# Mutating a minibinder against a Tectomicrobia BMC domain protein

The target was a BMC domain-containing protein from a Tectomicrobia bacterium.

Target sequence: MPQISLGLVEVRSYVALIEAIDAMLKAANVKIIQYEKVGGGLVSVCISGDIGAVRVAIEAGQAVASRISEAKSALIANPNQELFPLLNANPSVSTL

Starting minibinder, 64 residues: SKEEEIKKLIREAAEYLEKLLGEDYLPKIEAFVYIMLRNGESEEEIIEDLREIIEEVKEELESQ

In silico complex, binder last:
């Protein structure tokens, strides 16, 4: 069965985040599932897709964003069911 | 209207970003506003976020 993985990219600049999103969508077949203002100047985006796509996307996004702002990324290869309520809180995001 | 303000801020953000980065940023700003809409942000929240983007770019331009 296909497995859905999550990727996160976190930066301190809106411009860096926009560049990361553009790079991620161009690099692999992934969906933007959530944008969040984390606080303290941090902004983040969460993406979904198969593990290979997500890995390629967050690497590309972090690389582009790092030229503008400190950038962190994380891969959640097999997210457990505790994440499903968060994904369901933004169901319109998942339909892209 | 708030829709007219959003359109104005999108154009303003794209203009400032073109000065900073040297590219036509309108498509990327429009795509990000679409993400804000899908994220469930109200028109007022989108206006606030766009103003924050503009201020970030203005600060970068001033530091040059």
């Amino acid at each position: 069965m296909p497995q859905i993985s999550l990727g996160l990219v976190e930066v301190r600049s809106y411009v860096a985040l926009i560049e990361a999103i553009d790079a991620m969508l161009k690099a692999a077949n992934v969906k933007i599932i959530q944008y969040e203002k984390v606080g303290g100047g941090l902004v983040s985006v969460c993406i979904s897709g198969d593990i290979g796509a997500v890995r390629v996307a967050i690497e590309a996004g972090q690389a582009v964003a790092s030229r503008i702002s400190e950038a962190k990324s994380a891969l959640i290869a097999n997210p457990n069911q505790e994440l499903f309520p968060l994904l369901n809180a933004n169901p319109s995001v998942s339909t892209l | 209207s708030k829709e007219e303000e959003i359109k104005k801020l999108i154009r303003e953000a794209a203009e400032y970003l073109e000065k900073l980065l040297g590219e036509d940023y309108l498509p990327k700003i429009e795509a990000f506003v679409y993400i804000m809409l899908r994220n469930g942000e109200s028109e007022e929240e989108i206006i606030e976020d766009l103003r924050e983007i503009i201020e970030e770019v203005k600060e970068e331009l001033e530091s040059q």

The starting design met the target mainly through its second and third helices. On helix 2, binder F32 sat in a hydrophobic patch of target Y14, L17, I18, I21 and Y35, while binder K28 formed salt bridges with target E19 and D22. On helix 3, binder D49 and E52 paired with target K37, and binder E56 hydrogen-bonded to target S13 and the backbone just beyond it.

All structures and binding effects here came from computation, not measurement. Each variant was built on the best design so far, called the working design.

## 1. E23→Q + F32→W

Binder E23 lay in a loop near the like-charged target E19, and F32 occupied the hydrophobic patch. Carrying both mutations, the binder was predicted to interact far more weakly than the starting design, which stayed as the working design.

Q23 made no lasting contact. W32 touched the same residues as F32, but binder Y25, E52 and E56 lost contacts with target I18, K37 and the V15 backbone, respectively. The larger ring may have displaced its neighbours, though neither mutation was tested alone.

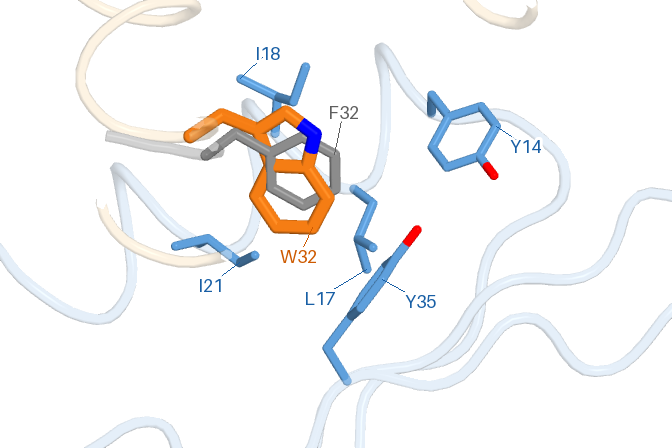
Binder F32→W beside target Y14, L17, I18, I21 and Y35, with the old side chain gray, the new one orange and target residues blue. Only one of the repeated predictions is pictured each time, with dashes for its possible hydrogen bonds; only those that persist from model to model count as bonds in the text.

## 2. Y34→H

Binder Y34, on helix 2, had no stable contact with the target. Computationally, the variant bound comparably to the working design, and it was not kept. H34 made no stable contact either, which probably explains the indifference.

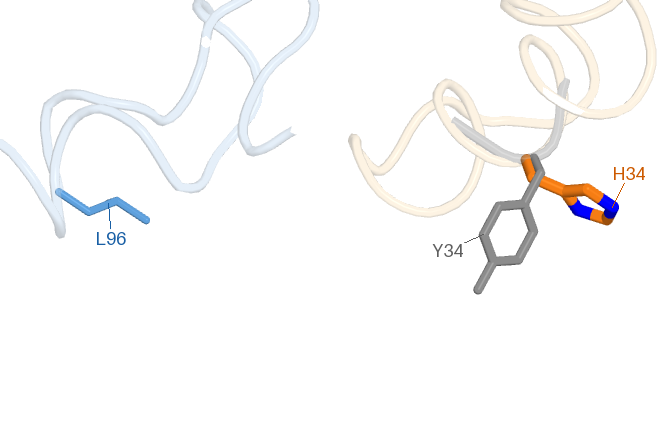
Binder Y34→H, with target L96.

## 3. E60→R

Binder E60, late in helix 3, had no lasting target contact. Scoring placed the variant's predicted binding above that of the working design, and E60→R was carried forward.

R60 hydrogen-bonded to target S13, and binder E56 gained packing against target V15. Arginine's long reach and hydrogen-bond donors probably extended the interface and helped seat this end of the helix.

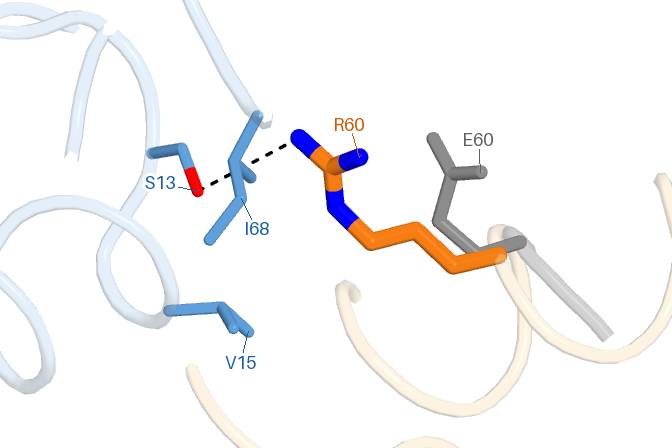
Binder E60→R, with target S13, V15 and I68.

## 4. I29→V + R38→G

On helix 2, binder I29 grazed target I18. Binder R38, initially bonded to the target I32 backbone, now hydrogen-bonded to target T95 and lay against T95 and L96. With these mutations, the modelled interaction was weaker than the working design's.

V29 lost touch with the target, G38 only brushed target S92 and V93, and binder Y25 came away from target I18. Shortening either side chain could have loosened the fit, and the pair could not show which mattered.

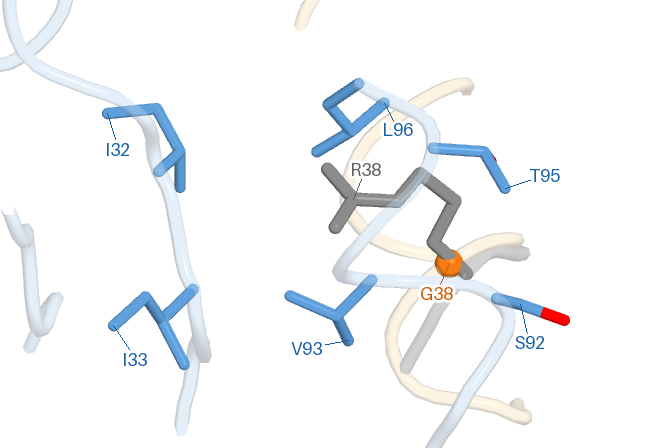
Binder R38→G, with target I32, I33, S92, V93, T95 and L96.

## 5. Y25→L + F32→M

Binder Y25, on helix 2, rested on target I18 and E19 and hydrogen-bonded to the latter, while F32 filled the hydrophobic patch. In the computation, this variant bound far less favorably than the working design.

L25 hardly reached its former partners, and M32 retained only target I18 and Y35. Binder D49 gained packing on target K37, but other contacts with target I21 and Y35 disappeared. The aromatic rings probably covered this surface better than their aliphatic replacements, although their separate contributions were unresolved.

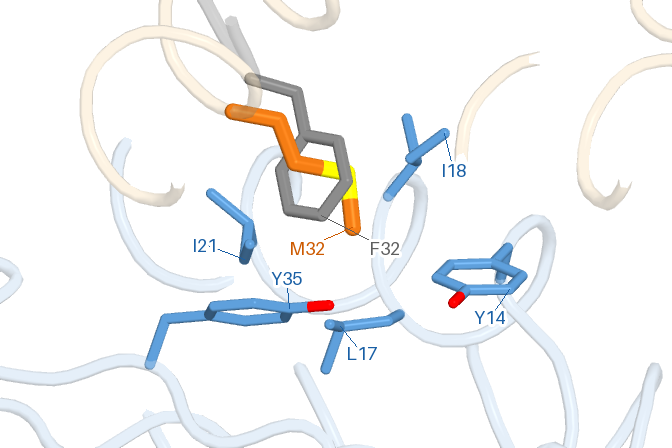
Binder F32→M, with target Y14, L17, I18, I21 and Y35.

## 6. E56→D

Binder E56 lay against target S13, Y14 and V15, hydrogen-bonding to S13 and the backbone of Y14 and V15. Predicted binding fell far below that of the working design.

D56 kept the bonds to target S13 and Y14 but lost the V15 bond and the packing. Binder R60 gained a bond to the target I68 backbone, while Y25 left target I18. Since the charge was unchanged, reach was the likely problem: aspartate is a methylene shorter, and seemed unable to engage the start of this target helix fully.

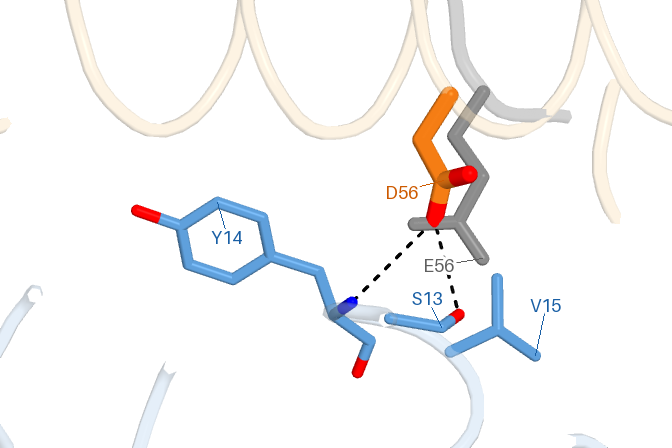
Binder E56→D, with target S13, Y14 and V15.

## 7. R38→G + E56→D

Binder R38 contacted target T95 and L96, and E56 held target S13 through V15. Carrying this pair, the binder formed a far weaker predicted interaction than the working design.

G38 had no lasting contact, D56 again missed target V15, and binder E52 lost its hydrogen bond to target Y14. New bonds from binder E41 to target Y35 and from R60 to the target I68 backbone did not compensate. Given variant 6, E56→D was probably enough to explain the loss.

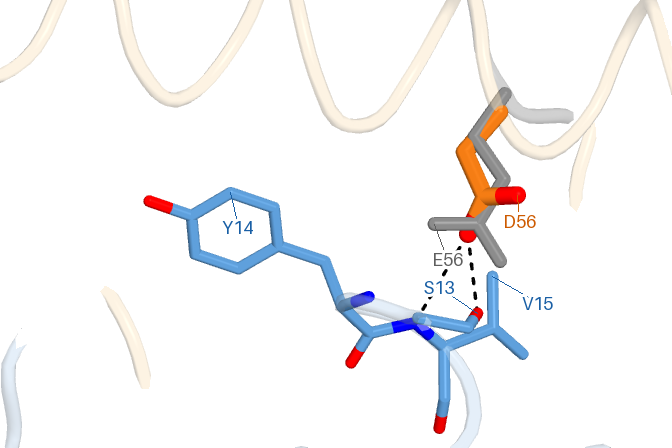
Binder E56→D beside target S13, Y14 and V15.

## 8. E30→R

Binder E30, on helix 2, did not engage the target. Computationally, the variant bound about as well as the working design, which was retained. R30 also found no partner, so the charge reversal was probably too remote to matter.

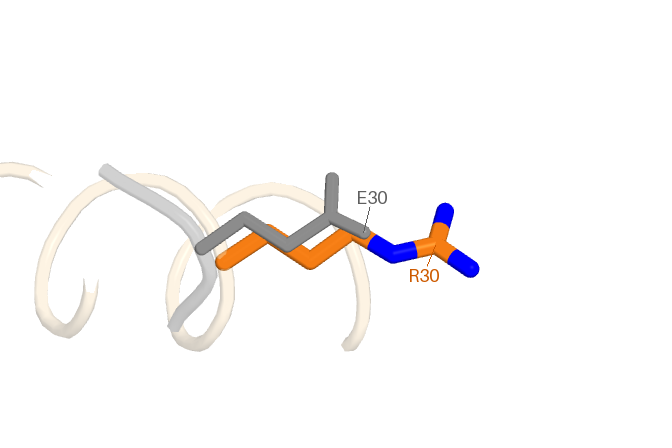
Binder E30→R, with no target residue near enough to draw.

## 9. E52→F + E56→D

Binder E52 rested on and hydrogen-bonded to target Y14 and formed a salt bridge with K37, while binder E56 held target S13 through V15. Scoring put predicted binding far below the working design's.

F52 kept the packing on target Y14, joined by binder D49, but could not make the polar contacts. D56 retained only its bond to target S13. Because E56→D was so costly alone, the phenylalanine's own effect remained unclear.

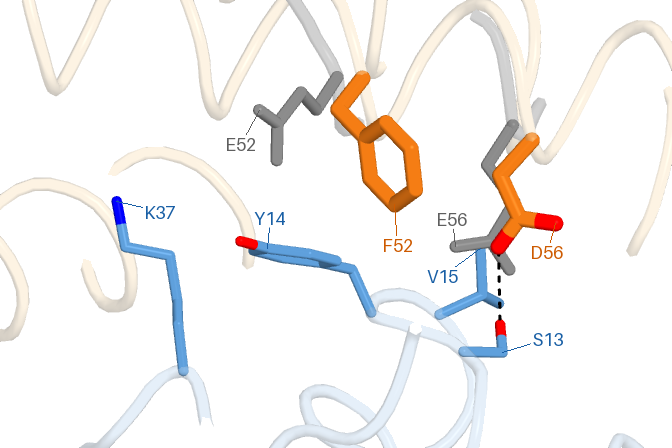
Binder E52→F + E56→D, with target S13, Y14, V15 and K37.

## 10. E23→K + I29→M

Binder E23 sat near the acidic target E19, and I29 lightly touched target I18. With both mutations, the modelled interaction was weaker than that of the working design.

K23 formed a salt bridge with target E19, and binder L21 also settled against E19. M29 still only grazed target I18, and binder D49 lost its hydrogen bond to target Y35. A shift elsewhere may have outweighed the local charge match, but neither mutation could be singled out.

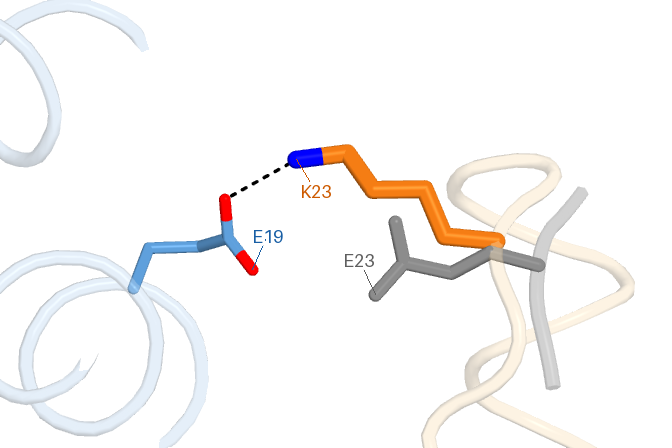
Binder E23→K, with target E19.

## 11. E23→Q + R38→E

Binder E23 faced target E19, and R38 lay along target T95 and L96. The variant's computed binding compared unfavorably with the working design's.

Q23 removed the like-charge pairing without adding a contact, and E38 only skimmed target V93 and S94. Glutamate may have suited position 38 poorly, though the contacts did not settle the cause.

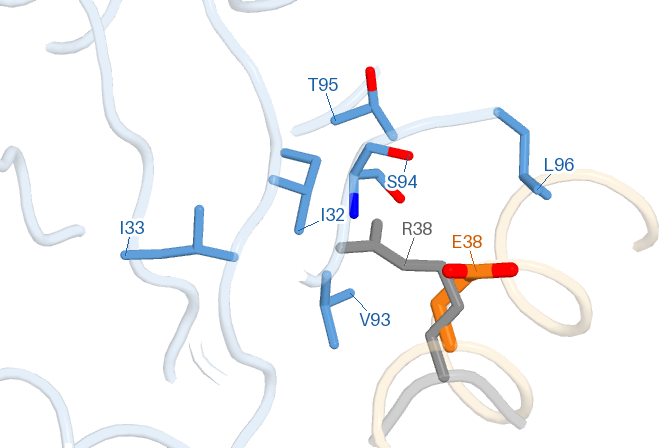
Binder R38→E, with target I32, I33 and V93 through L96.

## 12. Y25→K + N39→Y

Binder Y25 contacted target I18 and E19. Binder N39, at the end of helix 2, lay against target Y35 and hydrogen-bonded to its backbone. The prediction placed this variant below the working design.

K25 formed a salt bridge with target E19 but did not cover I18. Y39 spread over target I33, Q34 and Y35, bonding to the I32 backbone instead. Despite added packing nearby, binder D49 and E52 lost their hydrogen bonds to target Y35 and Y14, respectively. The new contacts may have come at the expense of helix 3.

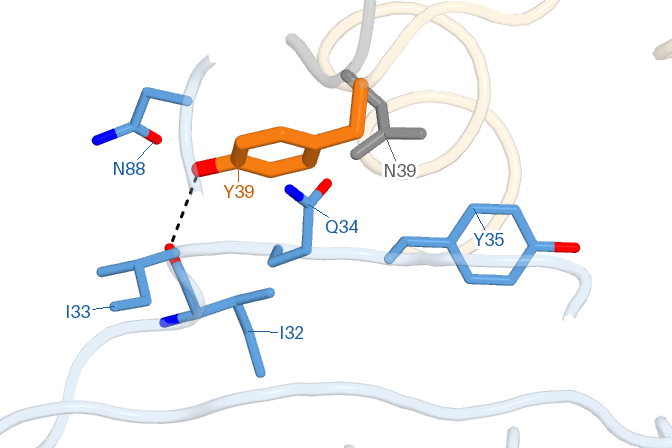
Binder N39→Y, with target I32, I33, Q34, Y35 and N88.

## 13. L17→Y + I53→L

Binder L17, on helix 1, rested on target V15, and I53, on helix 3, on target Y14. Carrying these mutations, the binder was predicted to interact more weakly than the working design.

Y17 covered target V15, I18 and E19, hydrogen-bonding to E19 and the V15 backbone. L53 reached target I18 as well as Y14. However, binder Y25 lost its packing on target I18 and its bond to E19, suggesting that the new side chains competed for surface already in use.

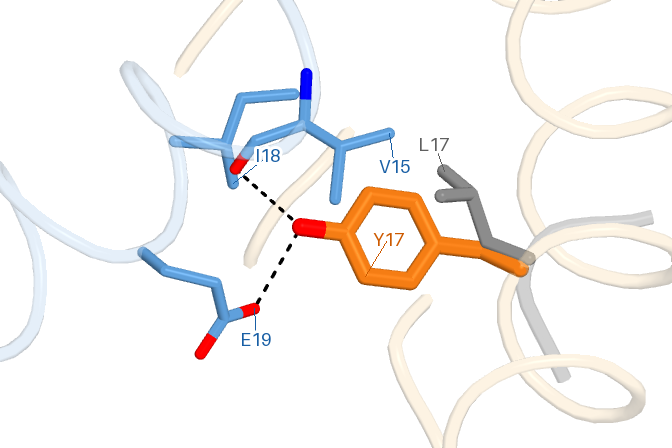
Binder L17→Y, with target V15, I18 and E19.

## 14. R38→G + N39→S

Binder R38 contacted target T95 and L96, and N39 touched target Y35 and bonded to its backbone. Computationally, the variant bound more favorably than the working design, and both mutations were carried forward.

S39 preserved the contacts with target Y35, while G38 only brushed target N88 and N90. Binder D49 gained packing on target K37, and binder L17 eased away from target V15. Smaller residues may have let the end of helix 2 settle better, but the contacts did not clearly explain the gain, and neither mutation was isolated.

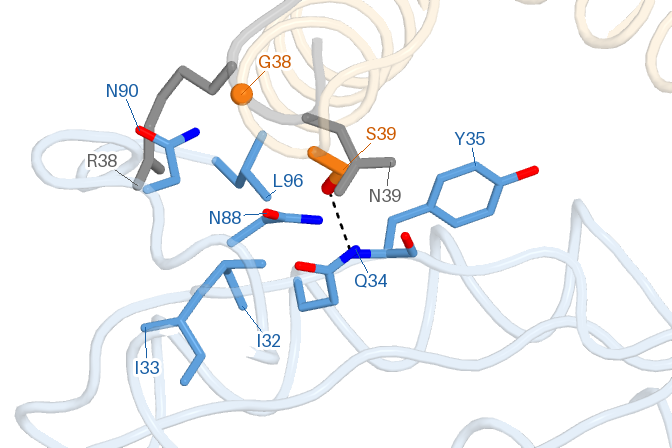
Binder R38→G + N39→S, with target I32 through Y35, N88, N90 and L96.

## 15. L17→D

Binder L17 now only grazed target V15. Scoring placed predicted binding below that of the new working design.

D17 grazed the same residue, so the contacts offered no explanation. A charge beside a nonpolar surface may have been costly, or aspartate may have supported helix 1 less well than leucine.

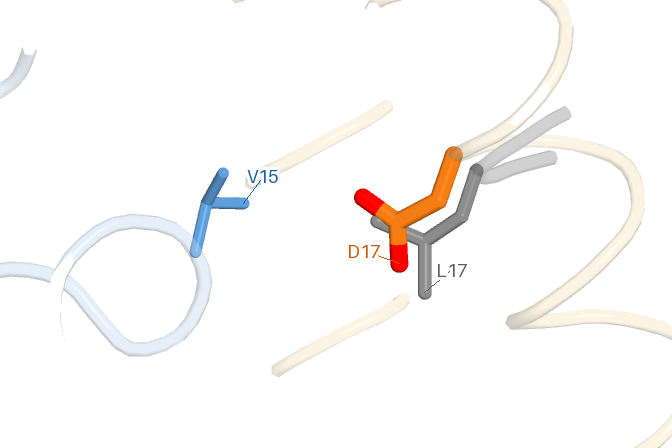
Binder L17→D, with target V15.

## 16. E18→R + E56→D

Binder E18, on helix 1, had no stable target contact, whereas E56 held target S13 through V15. With this pair, the modelled interaction was far weaker than the working design's.

R18 found no partner, and D56 bonded only to target S13. Binder L17 regained target V15 and D49 bonded to target Y14, but the shortened acid at position 56 probably dominated again.

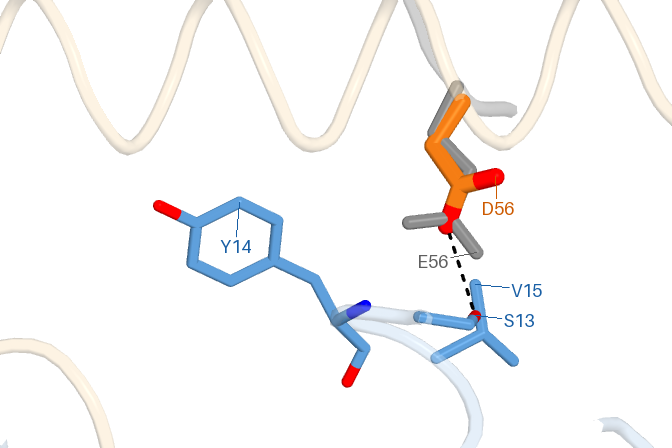
Binder E56→D next to target S13, Y14 and V15.

## The final design

The best design was variant 14, carrying E60→R + R38→G + N39→S. Its predicted binding was far better than the starting design's, and its interface was modelled with confidence.

Final sequence: SKEEEIKKLIREAAEYLEKLLGEDYLPKIEAFVYIMLGSGESEEEIIEDLREIIEEVKERLESQ

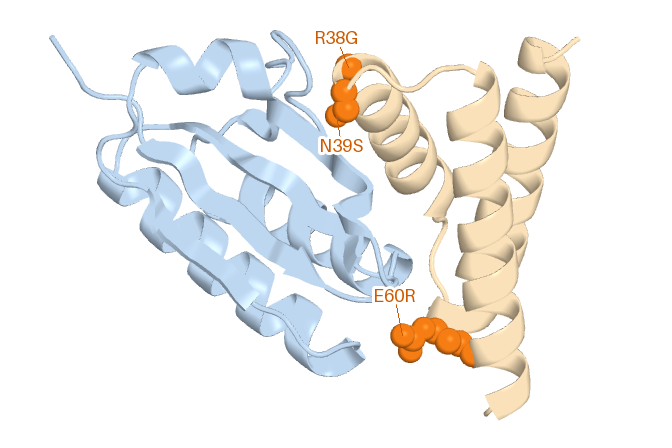
The final complex, with the target pale blue, the binder pale orange and the side chains that differ from the start as orange spheres.

## What this target wants

On binder helix 2, the predictions favored phenylalanine at 32 in the target's hydrophobic patch and tyrosine at 25 over target I18 and E19. They also favored the small G38 and S39 as a pair, with the hydrogen bond to the target Y35 backbone preserved. Binder K28, paired with target E19 and D22, and binder I35, against target I21 and I32, supported this face but were never varied.

On helix 3, the clearest preference was for glutamate at 56, long enough to reach the backbone of target Y14 and V15. Arginine at 60 added a donor for target S13. Acidic binder D49 and E52 complemented target K37, and nonpolar I53 lay on target Y14.

The predictions disfavored aspartate at binder positions 56 and 17. Variants that replaced binder F32 or Y25, or enlarged L17, also fared worse, though each carried a second mutation. No variant that removed the charge mismatch at binder E23 improved, and mutations at binder 30 and 34 made little difference. Overall, the predictions favored keeping the aromatic packing and helix 3 hydrogen bonds intact over trading them for new contacts.